# Nanobody substitutions against a Flavobacteriales arsenate reductase

The target is arsenate reductase from Flavobacteriales.

Target sequence, possibly a single domain: MHYNQNELVLLYNSERAKDRKTLAYALTVTSKINRQDLNAVRLSDTMLVMMLDRLGMDCKSLLNKADPYYQTYIRGKEMEPGDWYSVVKHRPSLLRAPVALYRGKAIVCETPTDVYKIAGNPVVI

Starting nanobody, numbered sequentially along the chain: QVQLVESGGGLVQAGDSLRLSCAASGLTLSTYVMGWFRQAPGREREFVASIPSGSTTYYGTDSVKGRFAISRDNAKNTMYLQMNSLKPEDTAVYYCAAIDPDPPYDPKVYWGQGTQVTVSS

Modelled complex:
Amino acid sequence: MHYNQNELVLLYNSERAKDRKTLAYALTVTSKINRQDLNAVRLSDTMLVMMLDRLGMDCKSLLNKADPYYQTYIRGKEMEPGDWYSVVKHRPSLLRAPVALYRGKAIVCETPTDVYKIAGNPVVI
Amino acid sequence: QVQLVESGGGLVQAGDSLRLSCAASGLTLSTYVMGWFRQAPGREREFVASIPSGSTTYYGTDSVKGRFAISRDNAKNTMYLQMNSLKPEDTAVYYCAAIDPDPPYDPKVYWGQGTQVTVSS
């Protein structure tokens, strides 16, 4: 996956309505969207490290705890960072989504409107 | 067919107020994410304000925050942008936009034609 700071990169799960809604909201922020479907994306260790650093999160925190794979194989385990990266690279759909990256910042979008938090200065709700 | 028509632009002096309107047809405005964008000469189009489904509003930059207010009138199928304390840097063509928040596959942004706002010092 290529990262261009002039684009809004949205990592999303195309099979989830919430994620598609977040993509629609992101298009109201900018026309320069780099959409990355977690069902097809290929992530590198470098991209994961950069993304986690900008999020201020560790890798396990970025996993979707509601995922059946997480509940069966991940819950309760501790691993070295490289082992977590390997898990995510083999199963990117395990990531909490959507994740937006724009102009050197990153956020996890818990709701579709969270994409506006990365669009610029803080906004009034 | 979907149509968005902006109005209310014009030439004003710094400190004045304007209210822009975006009249929608071919869609029910209350079910769409609505927003305002602007483009000044030589600059990229920038996000000004958005009102997603519901009542919450979002604004693009600190320079418009507190001066601009987005709203809608669902009975008139019309969105507004109230612009107060206008500054010369607010000079731009203002566009309204609409997008279905639940797209079937590939979301499409509908754009209006734009209305010119010019603020002289």
């Amino acid at each position: 996956m290529h990262y261009n700071q002039n684009e809004l990169v949205l990592l999303y799960n195309s099979e989830r309505a919430k994620d598609r809604k977040t993509l629609a909201y992101a298009l109201t922020v900018t026309s320069k969207i780099n959409r990355q479907d977690l069902n097809a994306v290929r992530l590198s260790d470098t991209m994961l490290v950069m993304m986690l650093d900008r999020l201020g999160m560790d890798c396990k925190s970025l996993l979707n705890k509601a995922d059946p794979y997480y509940q069966t194989y991940i819950r309760g385990k501790e691993m070295e960072p490289g082992d977590w990266y390997s898990v995510v690279k083999h199963r990117p759909s395990l990531l909490r989504a959507p994740v937006a990256l724009y102009r050197g910042k990153a956020i996890v979008c818990e709701t579709p409107t969270d994409v506006y938090k990365i669009a610029g200065n803080p906004v009034v709700i | 067919q979907v149509q968005l028509v902006e109005s209310g632009g014009g030439l004003v002096q710094a400190g004045d107020s304007l209210r822009l309107s975006c009249a929608a047809s071919g869609l029910t405005l209350s079910t769409y994410v609505m927003g305002w964008f602007r483009q000044a000469p030589g600059r990229e189009r920038e996000f000004v304000a958005s009102i997603p489904s519901g009542s919450t509003t979002y604004y693009g930059t600190d320079s418009v925050k507190g001066r601009f207010a987005i709203s809608r009138d669902n009975a008139k199928n019309t969105m507004y942008l109230q612009m107060n304390s206008l500054k010369p840097e607010d000079t731009a063509v203002y566009y309204c936009a609409a997008i279905d928040p639940d797209p079937p596959y590939d979301p499409k942004v509908y754009w209006g034609q734009g209305t010119q706002v010019t603020v002289s010092s």

All structures and effects on binding here are computed, so they are best read as a structure prediction model's plausible guesses rather than as measurements.

## Design 1: T57I/Y58P

T57I/Y58P, in CDR2, is expected to enhance affinity over the starting nanobody and becomes the current lead. Y58 lay against target T113 and Y116, hydrogen bonding to the former; P58 instead meets target I125 through packing and a backbone hydrogen bond. I57 reaches target V124, whereas T57 had no steady partner.

The binder shifts: Y59 settles against target V123 and V124, and G60 pairs its backbone with that of V123, while links to target K32 and Y116 from E44 and S50 break. Backbone pairing with the target's C-terminal stretch may explain the gain, though neither substitution can be credited alone.

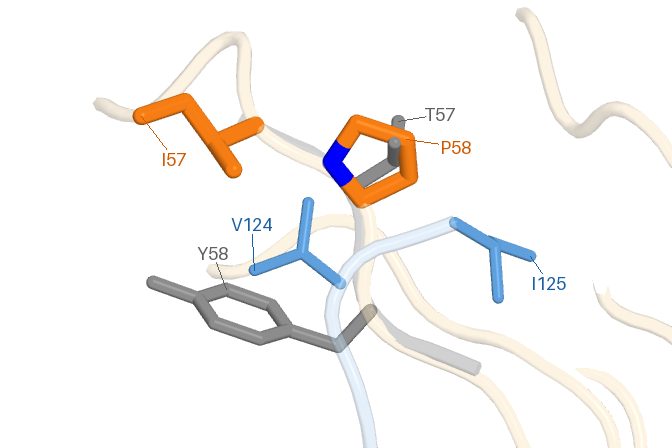
Y58P and T57I near target V124 and I125, with the old binder laid onto the new pose, old side chains gray, new ones orange and target residues blue. These views use one predicted model apiece and draw its polar contacts as dashes; the text follows the consensus of the predictions, so the two can differ.

## Design 2: S50N

S50N, in CDR2, is predicted to be advantageous and is carried forward. Serine made no lasting contact, while asparagine grazes target Y25 and Y116. The longer side chain may fill a little space beside these rings, although such light contact is only a partial explanation.

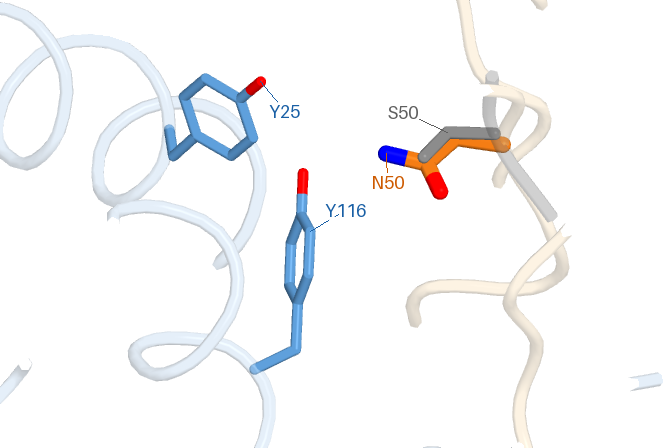
S50N beside target Y25 and Y116.

## Design 3: P103G

The CDR3 substitution P103G is expected to reduce affinity, so the current lead stands. Glycine keeps the backbone hydrogen bond to target R20 but loses proline's packing against target R20, K21 and A24. The pose also moves, separating framework F37 from target Y116 and switching E44's salt bridge from target R103 to K32. The cost may come from the lost packing, the movement or both.

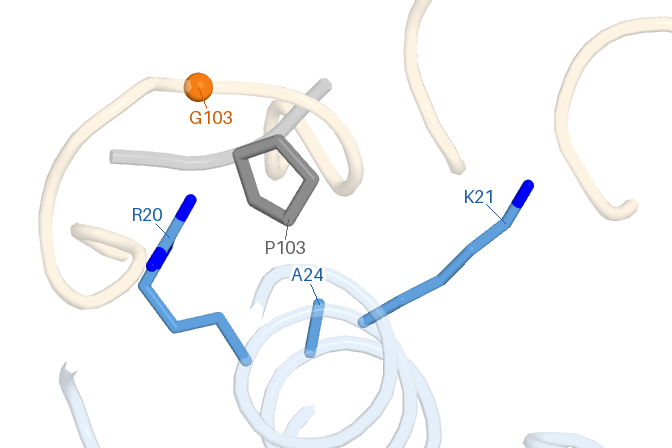
P103G with target R20, K21 and A24.

## Design 4: V33L/I99L/P103D/Y105K

Together, V33L/I99L/P103D/Y105K is predicted to be severely damaging and is dropped. In the current lead, V33 of CDR1 touches target Y25. In CDR3, I99 covers target A24, Y25 and T28, P103 rests on the same helix, and Y105 meets target S14 and E15. The variant cannot be placed reliably on the target, so there are no new contacts to show which substitution is responsible.

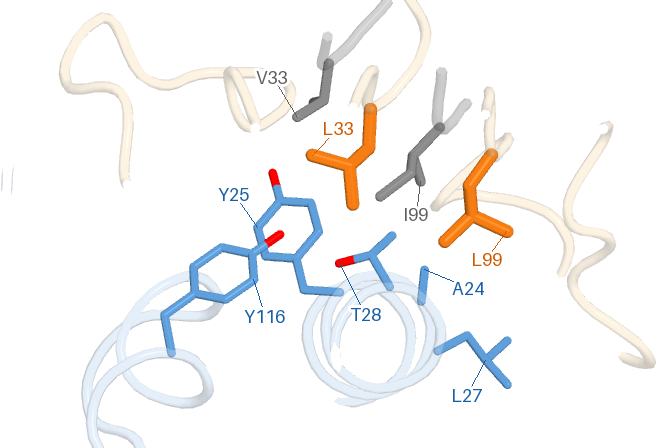
I99L and V33L with target A24, Y25, L27, T28 and Y116.

## Design 5: P52D/Y59I/P101A/P104S

P52D/Y59I/P101A/P104S is expected to enhance affinity, and all four substitutions enter the current lead. In CDR2, P52 only brushed target T113, whereas D52 forms a salt bridge with target K21 and a hydrogen bond to target Y25. I59 retains tyrosine's contacts with target P122, V123 and V124 and adds T113, suggesting that a branched hydrophobe suits this largely nonpolar patch.

In CDR3, A101 sits more closely against target K21 than proline did, and S104 gives up a faint contact with target R20. The individual contributions are not separated here.

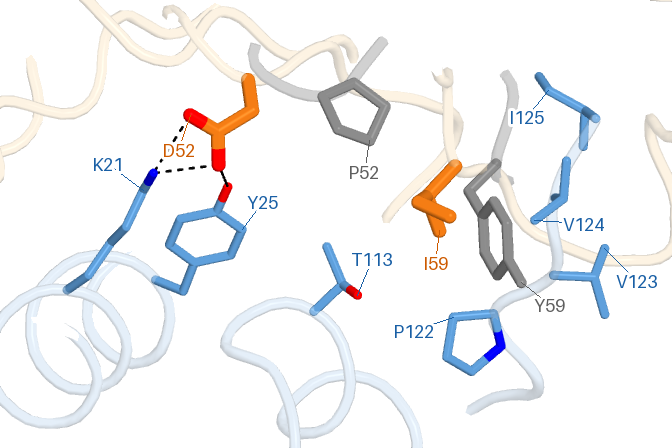
Y59I and P52D among target K21, Y25, T113 and P122 through I125.

## Design 6: D52P

The reversion D52P is predicted to be tolerated, with no clear change, and the current lead keeps D52. Proline loses the salt bridge to target K21 and the hydrogen bond to target Y25, whose ring it just skims. Those polar links apparently add little on balance, perhaps because forming them means shedding bound water.

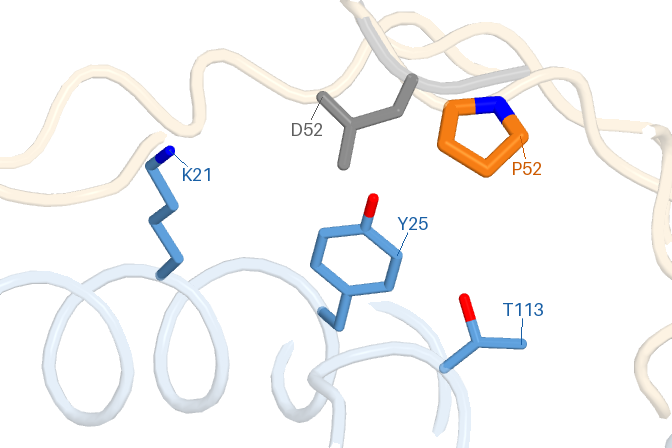
D52P near target K21, Y25 and T113.

## Design 7: N50Y/P107I

N50Y/P107I is expected to reduce affinity sharply and is not kept. Y50 presses on target Y25, T113 and Y116, which asparagine only grazed, and hydrogen bonds to T113. In CDR3, I107 keeps target L23 and A24 but trades L27 for R20. Meanwhile I59 loses target T113 and A101 loses target K21, so the extra bulk may disturb the surrounding fit.

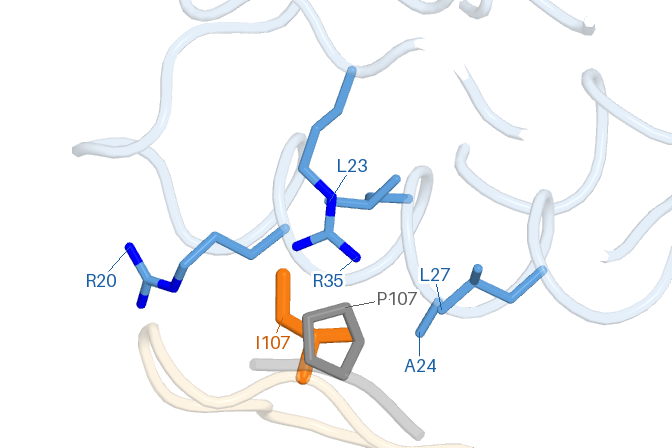
P107I with target R20, L23, A24, L27 and R35.

## Design 8: N50Y/V109H

The pair N50Y/V109H is predicted to be strongly damaging, leaving the current lead in place. Y50 makes the same contacts as before, and H109 in CDR3 keeps valine's contact with target L27 but loses T28. Again I59 parts from target T113 and A101 from target K21. Tyrosine at binder position 50 is the shared suspect despite its added contacts, but it is not tested alone.

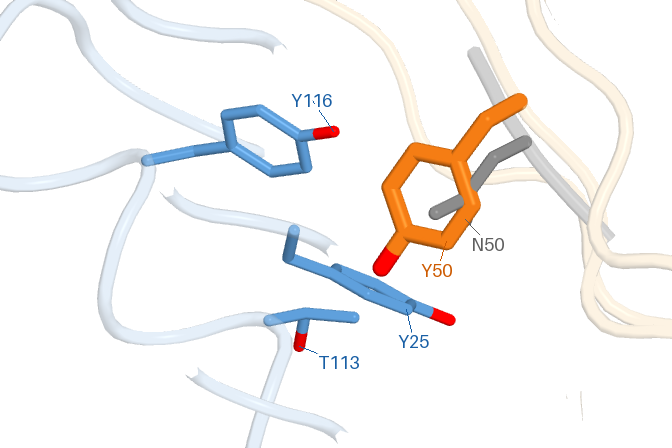
N50Y among target Y25, T113 and Y116.

## Design 9: I99W/D106V

In CDR3, I99W/D106V is expected to reduce affinity and is set aside. Tryptophan covers target A24, Y25 and T28 just as isoleucine did, while valine cannot replace D106's salt bridge to target R35. The lost charge pair is a plausible cause, though the large indole ring may also fit less well.

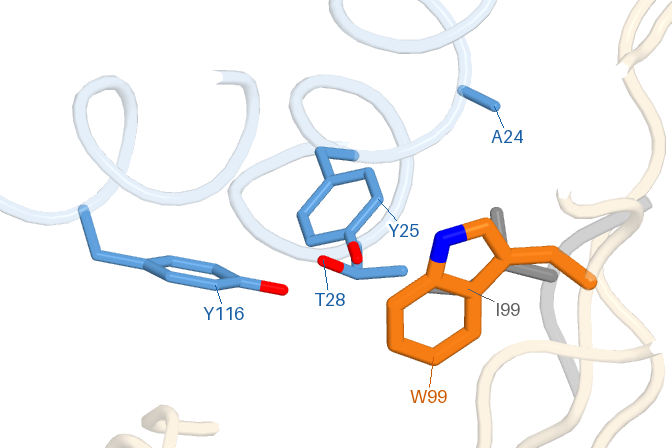
I99W beside target A24, Y25, T28 and Y116.

## Design 10: V33H/I57T

V33H/I57T is predicted to be advantageous and becomes the current lead. H33 keeps valine's contact with target Y25 and also reaches target K21. The restored T57 touches target V124 as isoleucine did. Histidine's longer reach is the visible difference, but the reversion may contribute too.

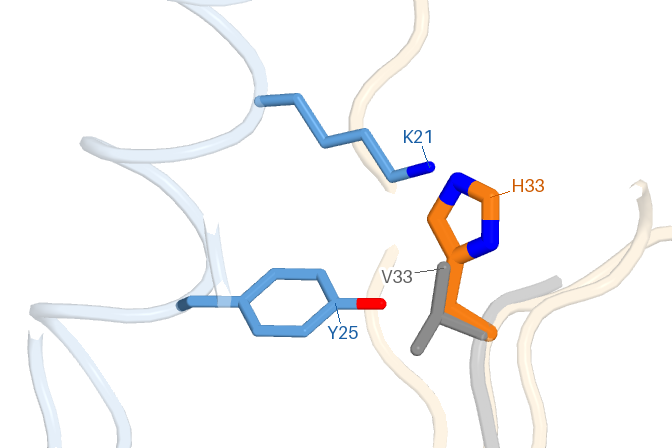
V33H next to target K21 and Y25.

## Design 11: I59Q/D100M

A large reduction in affinity is expected from I59Q/D100M, which is discarded. Q59 loses isoleucine's hold on target P122, V123 and V124 and scarcely reaches T113. The pose shifts, detaching T57 from target V124 and P58 from target I125. Binder position 100 only brushes target A24 with either side chain, so the likelier cause is a polar amide facing the hydrophobic C-terminal strand.

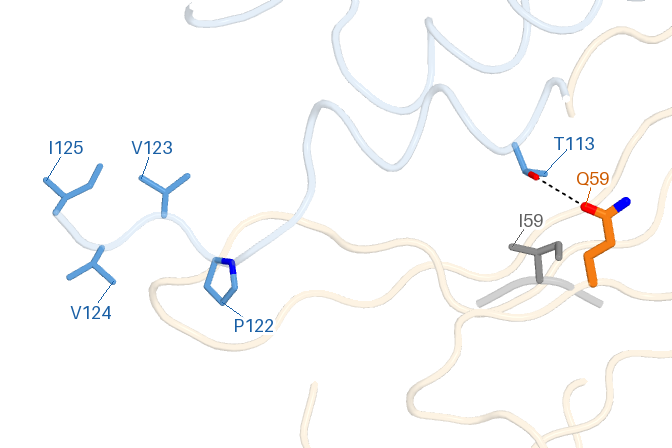
I59Q with target T113 and P122 through I125.

## Design 12: S55G/P103G

S55G/P103G is predicted to be tolerated without a gain, so the current lead is unchanged. Position 55 in CDR2 has no steady partner either way. G103 replaces proline's packing on target R20 with a backbone hydrogen bond. Unlike in design 3, the proline being removed no longer lies against target K21 and A24, which may leave less to lose.

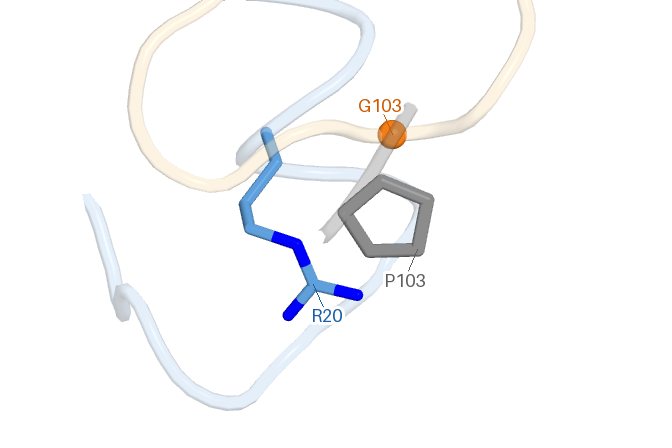
P103G beside target R20.

## Design 13: D52S/P58T

The CDR2 pair D52S/P58T is predicted to be highly damaging and is rejected. S52 loses aspartate's links to target K21 and Y25. T58 touches target T113, abandoning proline's packing and backbone bond with target I125, and T57 comes off target V124. Since D52P was tolerated earlier, loosening the target's C-terminal stretch seems the likelier cause, although serine need not behave like proline.

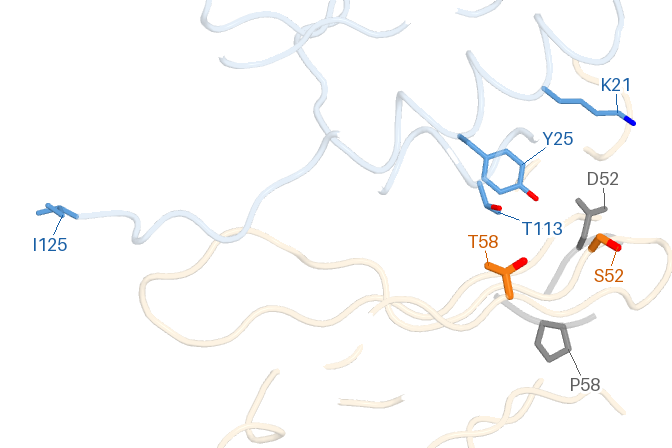
P58T and D52S with target K21, Y25, T113 and I125.

## Design 14: H33R/D106Y/P107A/K108R

H33R/D106Y/P107A/K108R is expected to reduce affinity greatly, and the current lead stays. R33 keeps histidine's partners but brings a positive charge close to target K21. Y106 loses the salt bridge to target R35, and A107, R108 and the unchanged V109 all lose touch with target L27. Charge repulsion and a looser CDR3 could both contribute.

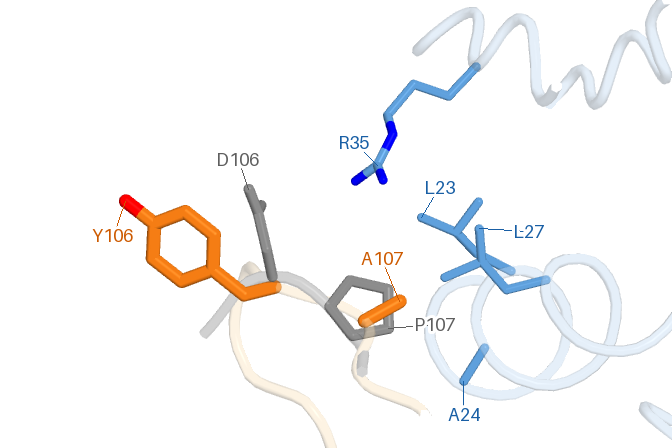
P107A and D106Y near target L23, A24, L27 and R35.

## Design 15: I99F/A101S/P103N/P107R

The CDR3 set I99F/A101S/P103N/P107R is predicted to be very damaging and is not adopted. F99 retains isoleucine's partners, but S101 leaves target K21 and N103 leaves target R20. Where P107 nestled against target L23, A24 and L27, arginine only skims L27. Polar replacements probably suit this helix face less well than compact nonpolar side chains.

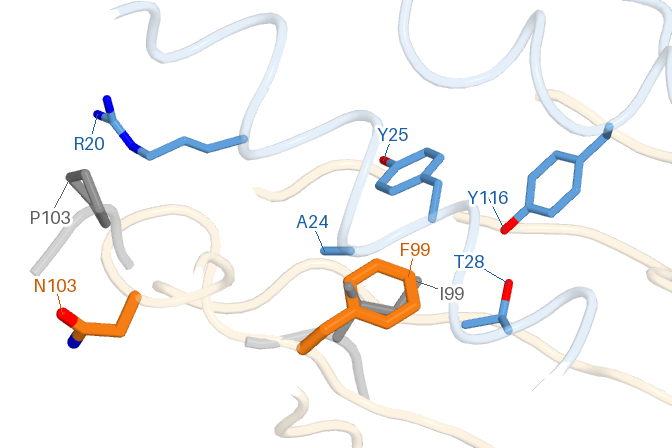
I99F and P103N with target R20, A24, Y25, T28 and Y116.

## Design 16: S55G

Alone, S55G is expected to leave affinity about the same and is not carried forward. Neither serine nor glycine holds a target contact. D52's hydrogen bond to target Y25 and P58's packing on target I125 disappear, apparently at little cost.

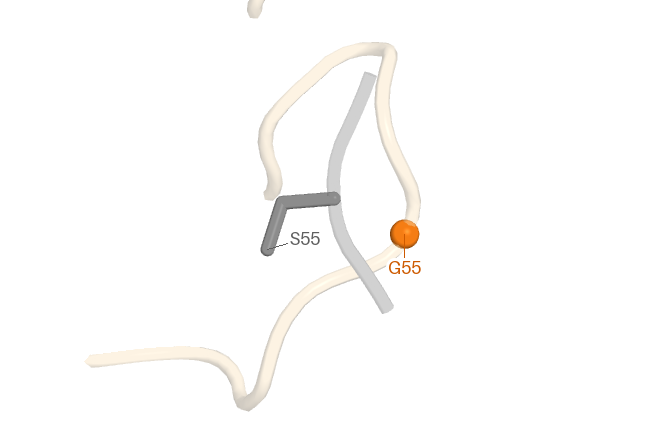
S55G, with no target residue near enough to draw.

## Design 17: N50I

N50I is predicted to be tolerated, with no clear advantage, and the current lead retains asparagine. N50's hydrogen bond to target Y25 gives way to nonpolar contact with that residue, and framework F47 gains target P122. Taken with the serine and tyrosine variants, this suggests that medium size matters more here than polarity.

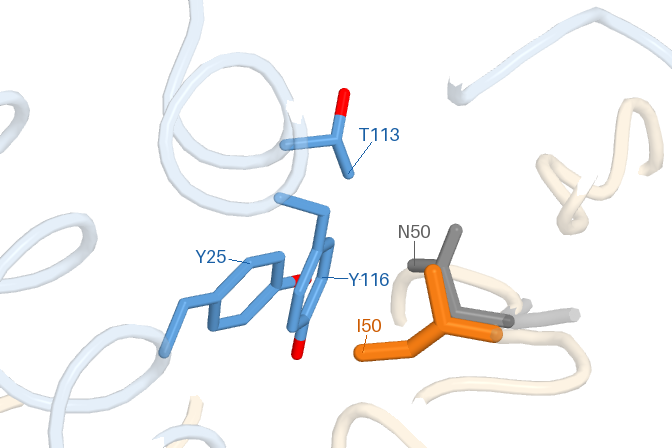
N50I near target Y25, T113 and Y116.

## Design 18: H33I/P107L

H33I/P107L is expected to reduce affinity substantially and is dropped. I33 keeps target Y25 but loses K21, while L107 keeps target L23 and L27 but loses A24. D106's salt bridge to target R35 also breaks. Proline's rigid ring may help position that neighbour, though its role cannot be separated from histidine's.

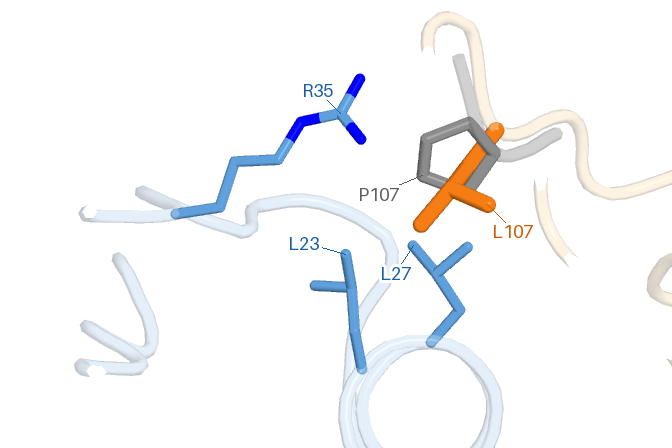
P107L near target L23, L27 and R35, with the old binder laid onto the new pose.

## The final design and what the predictions favor

Design 10 is the best overall, with a confidently modelled interface and a large predicted advantage over the start. It carries V33H/S50N/P52D/Y58P/Y59I/P101A/P104S.

Final sequence: QVQLVESGGGLVQAGDSLRLSCAASGLTLSTYHMGWFRQAPGREREFVANIDSGSTTPIGTDSVKGRFAISRDNAKNTMYLQMNSLKPEDTAVYYCAAIDADPSYDPKVYWGQGTQVTVSS

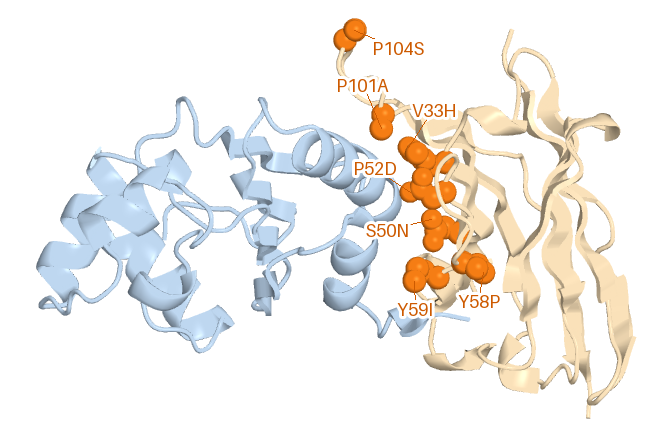
The whole final complex, with the target pale blue, the binder pale orange and side chains that differ from the start as orange spheres.

The predictions favor a binder that holds both the target's C-terminal stretch and its helix from R20 to T28. Along the first, binder P58, G60 and D62 pair with the target backbone, and a hydrophobic I59 covers target P122 to V124. Along the helix, they favor binder H33 against target K21 and Y25 and compact nonpolar residues at I99, P107 and V109, with an acidic D106 reaching nearby target R35. Framework F37 and F47 add aromatic packing on target Y116. Binder position 50 suits a medium side chain such as asparagine or isoleucine, while 52 accepts aspartate or proline and 55 serine or glycine.

The changes to avoid in the binder, inferred from combined substitutions, are a polar residue at 59, tyrosine at 50, a positive charge beside target K21, and removal of P58, D106 or P107.